Researcher: The target is a Zf-RVT domain-containing protein from Cephalotus follicularis.

Target sequence: MDWHSSCIYKHAFCLWLAIMVAHRTRDKLLLLGIVDSALCPFNCGENESTEHLFFACPFTQQIWMQILNMCNVKRQIAPWSDEIQWMIDHSRGNKFPQTLRKLAFAATIYHVWMERNRRCFKNNFLNPDHIIHKIQGHVAAKLWSQKNPMVQAGEHYLSLGCNWGLFG

Starting minibinder: QIELTKEQIEAIKEYIDAAGELFEKYDKGEITVKEIMYSKEIAKKLKKVLKAMPNYEEPEIFDAIEEKA

The two are predicted to dock like this:
């Protein structure tokens, strides 16, 4: 499986906007005169840029850190361009851990963006655990739609299957 | 409720498909990660998407994209 064929389509589109630095973060909206402030919608005290949103912001960083832990990845979160580099370099191929990391990365970008938009334009905010649960649910549903996840995870990847709710 | 035009759908598919082709070249060792991240071809296709739908980041657009995939 490659990146776009294994991903949920809307997640893949959202991920590519982030890679190309095309999301309209508040720093860009301020320059365009659309907003009065570039302050991050998660109220962390810093300005919102693509680099901040993915994943320097304390709110979004805790989400990504937990998702990495669920993928059994032990690393410090790097600046956005280096994070993209690491994910691409370490998710080559189509074994279960690589497929899971690709799905999780795209799903995280999407759901962080959706929550950021809720905070900008709506008033029904989700906490980090709820967002993580949505990411887990969407990734699990995608895996079930492709092939039996128990067969994909097999006996070799039981810890990963459990982390993503595939055996329970 | 947002319905995408045929031109909007084609622009989005061209963008995503071009991105997928870059990953295939990367897997074959033909290009680097930086060539993916800074691709002029992808930037050009993104510009076409932005011109076709200036509201491309509204939540309903993402759902419409998924329905047409």
């Amino acid at each position: 499986m490659d990146w776009h064929s294994s991903c949920i389509y809307k997640h893949a589109f959202c991920l590519w906007l982030a890679i190309m630095v095309a999301h309209r973060t508040r720093d860009k909206l301020l320059l365009l005169g659309i907003v009065d402030s570039a302050l991050c919608p998660f109220n962390c005290g810093e300005n919102e840029s693509t680099e901040h949103l993915f994943f320097a912001c304390p709110f979004t960083q805790q989400i990504w850190m937990q998702i990495l832990n669920m993928c059994n990845v032990k690393r410090q979160i790097a600046p956005w361009s280096d994070e993209i580099q690491w994910m691409i370099d370490h998710s080559r191929g189509n074994k279960f851990p690589q497929t899971l990391r690709k799905l999780a990365f795209a799903a995280t970008i999407y759901h962080v963006w959706m929550e950021r938009n809720r905070r900008c334009f709506k008033n029904n905010f989700l906490n980090p655990d709820h967002i993580i649960h949505k990411i887990q649910g969407h990734v699990a549903a995608k895996l079930w739609s492709q092939k039996n996840p128990m067969v994909q995870a097999g006996e070799h990847y039981l810890s990963l299957g459990c982390n993503w709710g595939l055996f329970g | 409720q947002i319905e995408l035009t045929k031109e909007q759908i084609e622009a989005i598919k061209e963008y995503i498909d071009a991105a997928g082709e870059l990953f295939e070249k990367y897997d074959k060792g033909e290009i680097t990660v930086k060539e993916i991240m800074y691709s002029k071809e992808i930037a050009k296709k993104l510009k076409k998407v932005l011109k076709a739908m200036p509201n491309y980041e509204e939540p309903e657009i993402f759902d419409a994209i998924e329905e047409k995939a």

Modeller: Every structure here is computed, and each binding outcome is judged from the predicted interface, not measured.

Researcher: What do Y15->K, E24->M and E57->L do to the starting binder?

Modeller: Predicted binding is greatly reduced, with no reliable placement on the target. Binder Y15 lies against target F13 and W16, and binder E57 hydrogen-bonds to target H23 and the R24 backbone. Losing that ring and those bonds may outweigh removing E24's charge from beside target D2. The start remains the reference.

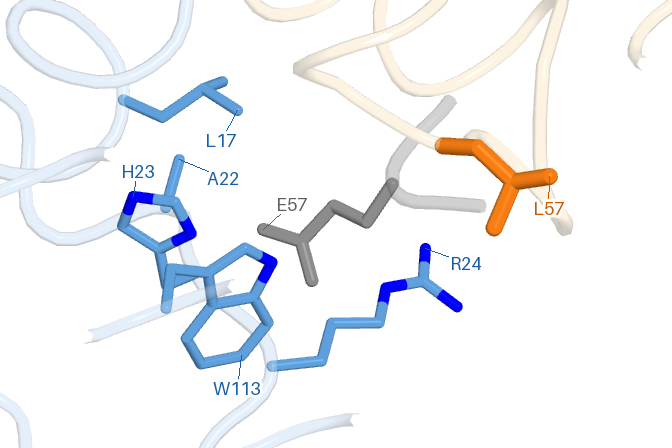
E57->L, overlaid on the earlier pose near target H23, R24 and W113, with the old side chain gray, the new one orange and target residues blue. Here and below, any dashes link polar atoms that lie close in one sampled model; the text counts only contacts that most of the models share.

Researcher: And A19->V, I36->Y and D63->Y?

Modeller: Predicted affinity falls sharply, and the pose becomes uncertain. Binder A19 and I36 both touch target W16, where larger side chains may not fit. Tyrosine also cannot keep D63's salt bridge to target K10.

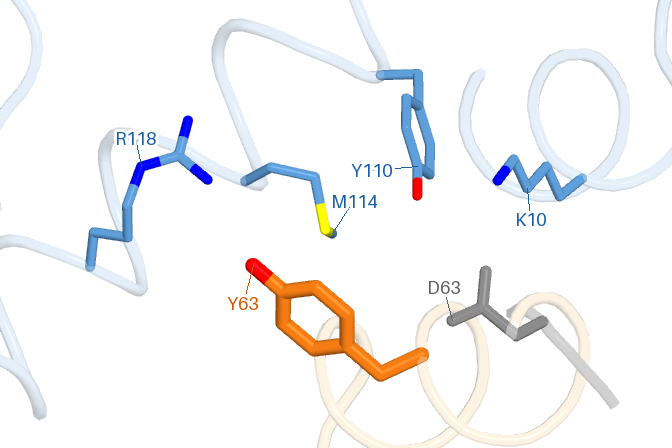
D63->Y, overlaid on the earlier pose beside target K10, Y110, M114 and R118.

Researcher: How about I12->V, Y15->R and D27->E?

Modeller: This mutant is predicted to bind much more weakly, without a dependable pose. Binder I12 and Y15 both cover target F13, which a shorter side chain and a charged one may do poorly. Binder D27 bonds to target R92 through its backbone, something glutamate could in principle keep.

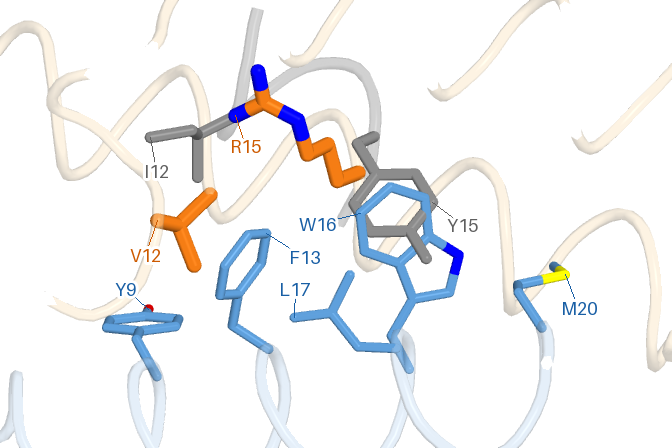
Y15->R and I12->V with target Y9, F13 and W16.

Researcher: What happens with I16->V, I42->L and K68->L?

Modeller: Predicted affinity rises sharply, and this becomes the reference. In helix 1, V16 keeps target Y9 but gives up H4 and F13. In helix 3, L42 keeps target W16 but leaves M20, while L68 makes no lasting contact. The binder shifts, and its Y15 now hydrogen-bonds to the backbone of target Y9 and F13 instead of W16. The smaller valine may allow this seating, though no mutation is isolated.

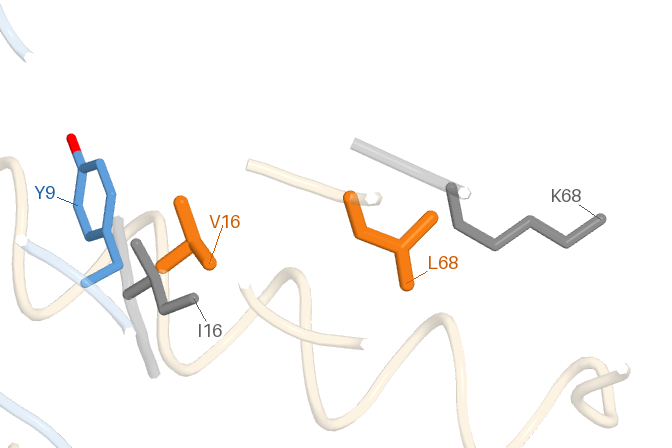
I16->V and K68->L with target Y9, the old binder overlaid on the new pose.

Researcher: What about Y15->A, L42->F and P54->V?

Modeller: Predicted binding is reduced, so the reference stands. Alanine loses Y15's backbone bonds and ring packing, only grazing target W16. Binder F42 adds target M20, V54 loses a faint touch on target R24, and the pose moves. The missing tyrosine is a plausible cause.

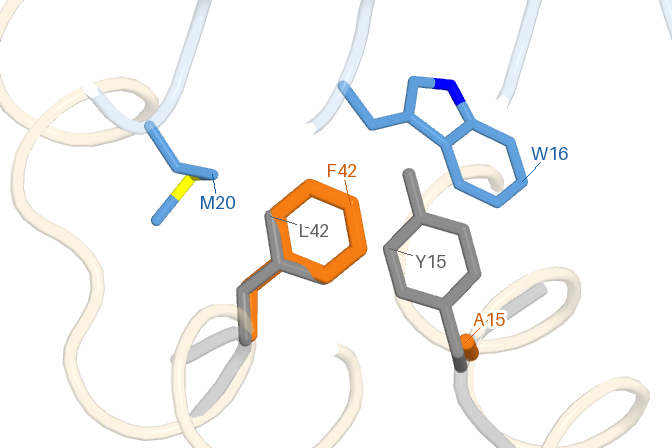
Y15->A and L42->F with target W16 and M20, the old binder overlaid on the new pose.

Researcher: And E24->K, E58->D and P59->A?

Modeller: Predicted binding is improved, and all three carry forward. Binder K24 rests against target H4, where glutamate had no stable partner. In helix 4, the shorter D58 hydrogen-bonds to target W113 and N117, giving up H23 and R24, while A59 only brushes target M114. Binder F23 gains target W3, H4 and C7, so a closer fit there may contribute.

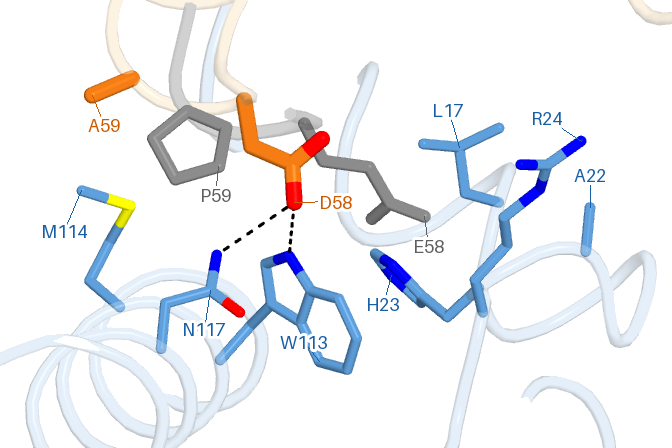
E58->D and P59->A near target H23, W113, M114 and N117.

Researcher: How do V16->I, D27->Q and E66->L fare?

Modeller: Predicted affinity drops steeply, and no trustworthy pose emerges. Binder D27 hydrogen-bonds to target N94 and the backbone of W3 and H4, a geometry the longer glutamine may miss. Leucine cannot make E66's bonds to the backbone of target Y9 and K10, and isoleucine restores bulk beside Y9.

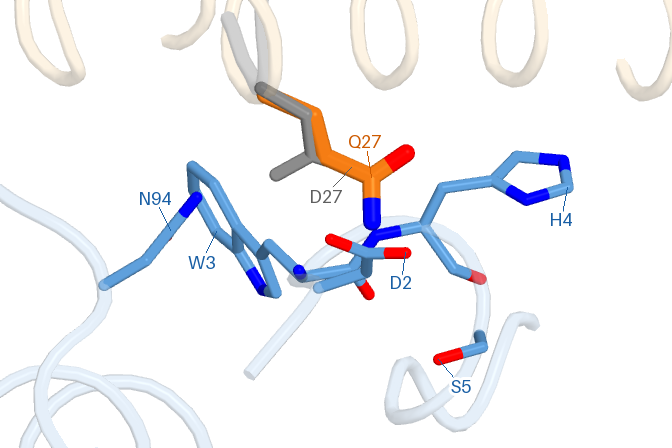
D27->Q, overlaid on the earlier pose near target D2, W3, H4 and N94.

Researcher: What of L50->F, I65->Y and A69->G?

Modeller: The mutant is predicted to bind far more weakly, with its placement unresolved. Binder L50 and I65 both meet target F13, and rings there may crowd it. Glycine removes the methyl that A69 sets against target Y9.

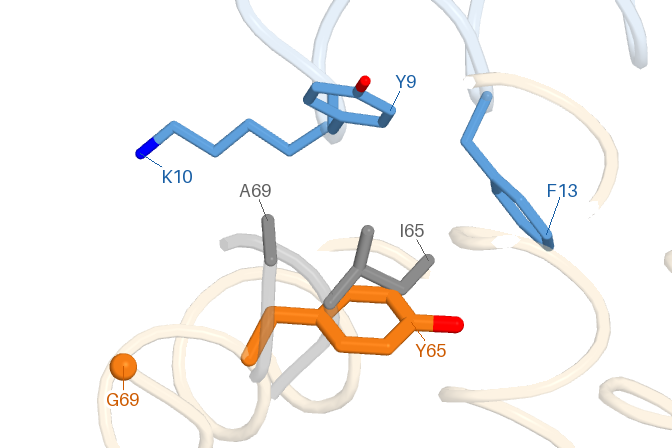
I65->Y and A69->G, overlaid on the earlier pose by target Y9, K10 and F13.

Researcher: And Y15->W with E66->F?

Modeller: Predicted binding is strongly reduced. The binder sits differently, with W15 on target L17 and F66 on target H11 and K142. Both positions lose their hydrogen bonds to the target backbone, which the larger hydrophobic surfaces apparently cannot replace.

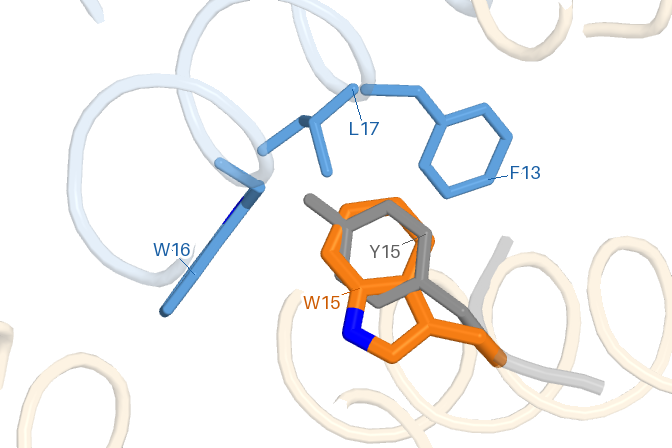
Y15->W with target F13, W16 and L17, the old binder overlaid on the new pose.

Researcher: What do A19->I, F23->S and I36->K give?

Modeller: A large fall in predicted affinity, and no credible pose. Binder F23 spans target W3, H4, C7, Y9 and W16, far more than serine could cover. Lysine brings charge to where I36 meets target W3 and W16, and I19 may be too bulky beside target Y9.

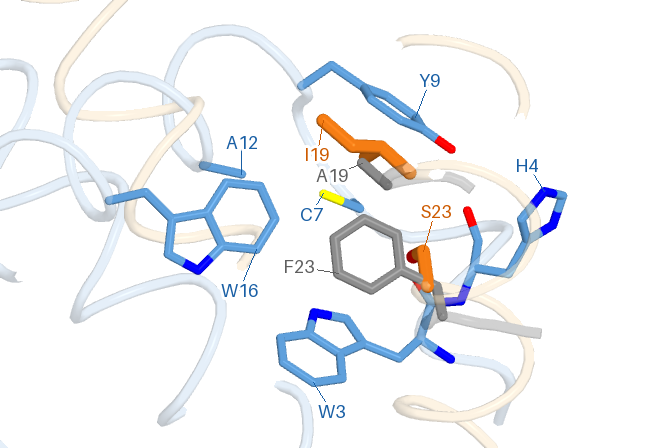
F23->S and A19->I, overlaid on the earlier pose near target W3, Y9 and W16.

Researcher: How about L46->E and L50->R?

Modeller: Predicted binding is heavily reduced, again without a settled pose. Both helix 3 leucines touch target F13, and L46 also meets W16. Burying charges against these rings is probably costly.

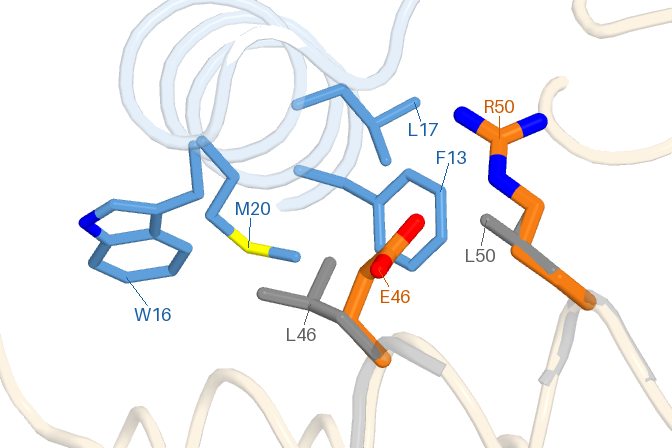
L46->E and L50->R, overlaid on the earlier pose by target F13, W16, L17 and M20.

Researcher: And F23->M with L46->V?

Modeller: This pair is predicted to bind more tightly and becomes the reference. Flexible M23 keeps target W3, H4, C7 and Y9, releasing W16. Although smaller than leucine, V46 adds target L17 and M20 to F13 and W16, and binder L50 also reaches L17. Trimming bulk may let helix 3 settle closer.

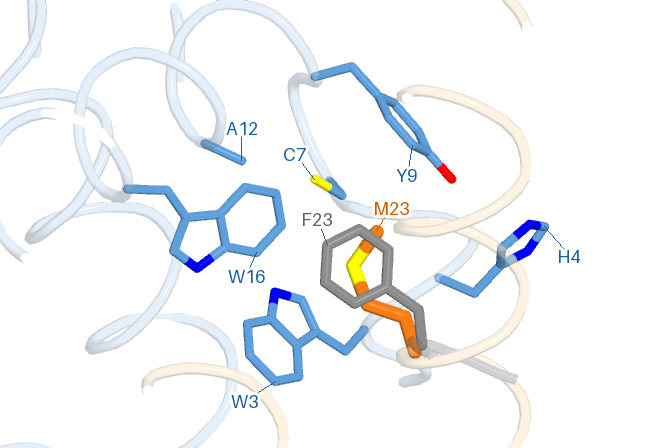
F23->M among target W3, H4, C7, Y9 and W16.

Researcher: What comes of K34->D, Y38->I and F62->Y?

Modeller: Predicted affinity falls a long way. In helix 2, D34 trades target I88 for K102, and I38 loses tyrosine's packing on target I19 and I88. Binder Y62 keeps most of phenylalanine's neighbours but loses target W113. The pose shifts, taking binder M23 off target W3, H4 and C7, perhaps because helix 2 has lost support.

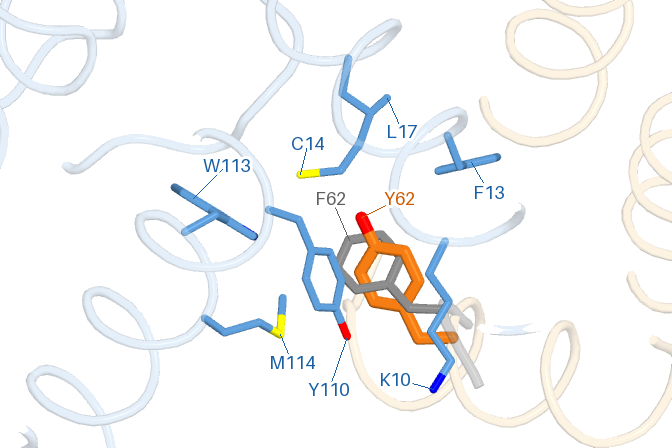
F62->Y among target K10, F13, C14, Y110, W113 and M114.

Researcher: And Y15->F, M23->G and A69->M?

Modeller: Predicted binding is much reduced. Binder F15 still covers target F13 and W16 but, lacking the hydroxyl, loses the backbone bonds. Binder G23 has no steady partner, and nearby D27 loses its bonds to target W3 and H4. Binder M69 stays on target Y9, so the other two mutations look likelier causes.

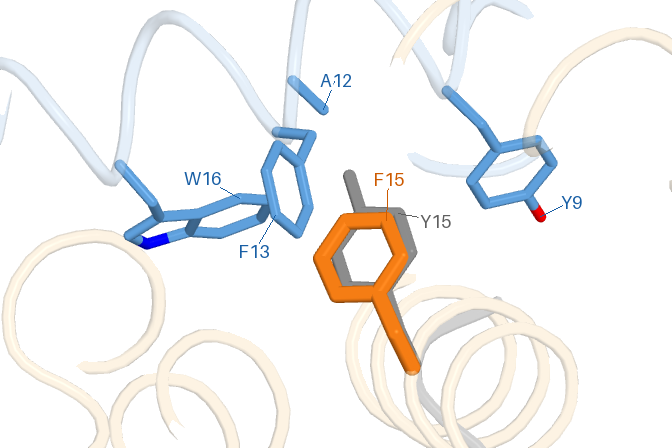
Y15->F beside target Y9, F13 and W16.

Researcher: What about K34->Y and A69->I?

Modeller: They are predicted to bind much more weakly. Binder Y34 still touches target I88, and I69 still touches target Y9. Elsewhere, binder M23, Y26 and D27 lose packing on target C7, G93 and W3 respectively, but the contacts do not clearly explain so large a drop.

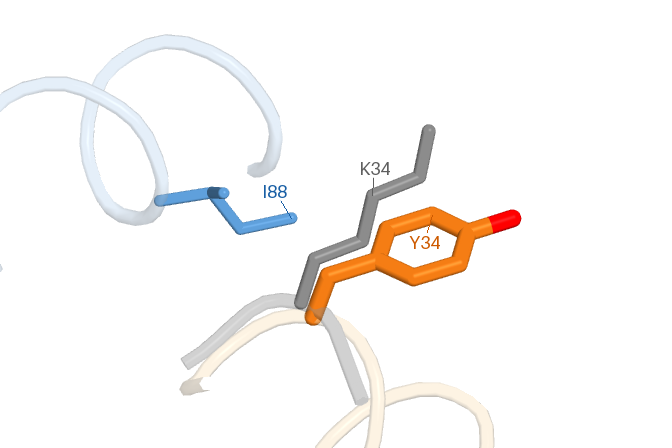
K34->Y beside target I88.

Researcher: How do M23->L, Y26->R and E66->M do?

Modeller: Predicted affinity falls steeply. Binder Y26 normally lies on target W3 and hydrogen-bonds to K102 and the backbone of S91 and G93. Arginine instead pairs with target D89 in a different pose, close to the like-charged R92. Binder L23 moves to target K10 and C14, and M66 merely grazes target L15. The new salt bridge apparently cannot compensate.

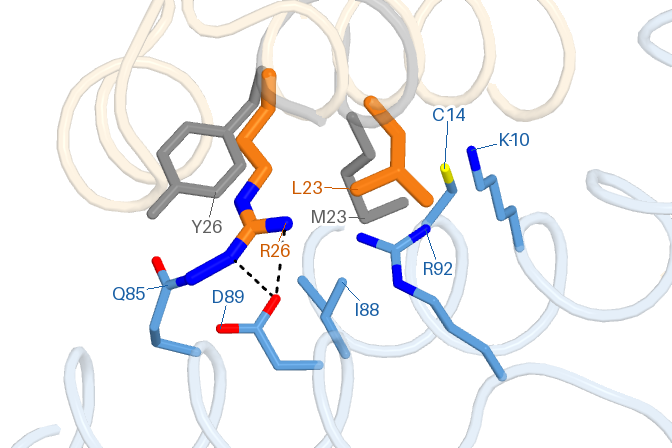
Y26->R and M23->L with target K10, C14, D89 and R92, the old binder overlaid on the new pose.

Researcher: And D27->W, Y38->A and E66->I?

Modeller: Predicted binding is sharply reduced, and the binder lies differently. Its W27 rests on target Y9 and R92, without aspartate's hydrogen bonds. Its A38 loses target I19 and I88, and I66 moves from target K10 to L15. Removing polar anchors and helix 2 packing together may unseat it.

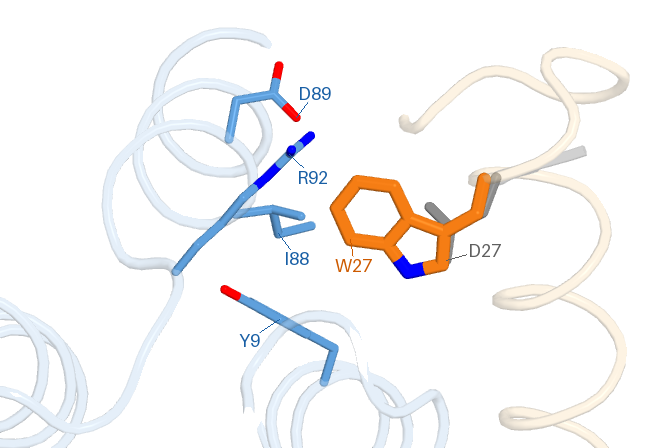
D27->W with target Y9 and R92, the old binder overlaid on the new pose.

Researcher: What happens with V16->I, A43->G and E66->K?

Modeller: The mutant is predicted to bind far more weakly. Binder I16 loses target Y9, G43 loses target M20, and K66 leaves target K10 for L15, possibly through charge repulsion. As the pose shifts, binder M23 leaves target W3, H4 and C7.

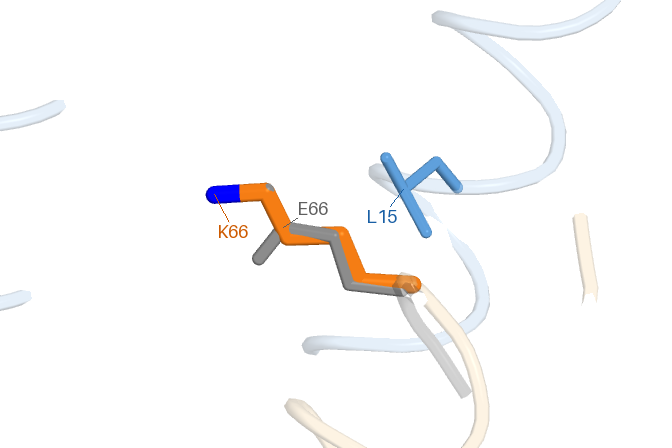
E66->K with target L15, the old binder overlaid on the new pose.

Researcher: Which design comes out best overall?

Modeller: The one carrying I16->V, F23->M, E24->K, I42->L, L46->V, E58->D, P59->A and K68->L. Its predicted affinity is far above the start's, and its modelled interface is confident.

Final sequence: QIELTKEQIEAIKEYVDAAGELMKKYDKGEITVKEIMYSKELAKKVKKVLKAMPNYEDAEIFDAIEELA

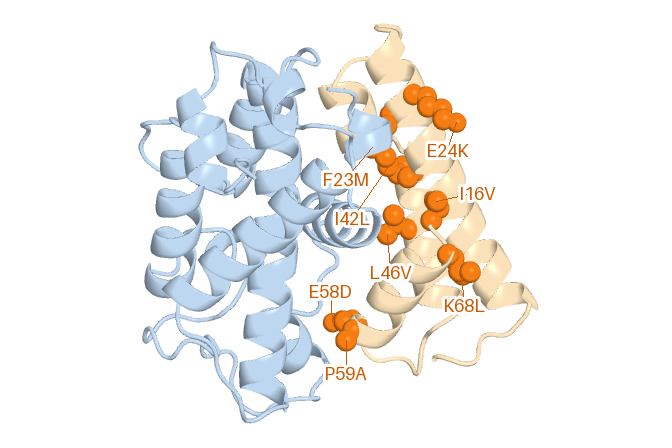
The final complex, with the target pale blue, the binder pale orange and side chains that differ from the start as orange spheres.

Researcher: So what does this target want from a binder?

Modeller: The predictions favor modestly sized hydrophobic side chains over target Y9, F13, W16, L17 and M20, supplied by binder V16, A19, L42, V46, L50 and I65. Binder M23 covers the patch around target W3 and H4, M37 and Y38 cover target I19 and I88, and F62 sits between target F13, Y110 and W113.

They also favor precise polar anchors: tyrosines at binder 15 and 26 and aspartate at 27 to bond with the target backbone, aspartate at 58 for target W113 and N117, and glutamate at 66 beside target K10.

They disfavor charges against the aromatic patch, extra bulk at binder 16, 19 and 69, a tiny residue at 23, and replacing the polar anchors. Since every mutant changes several positions, these preferences remain inferences.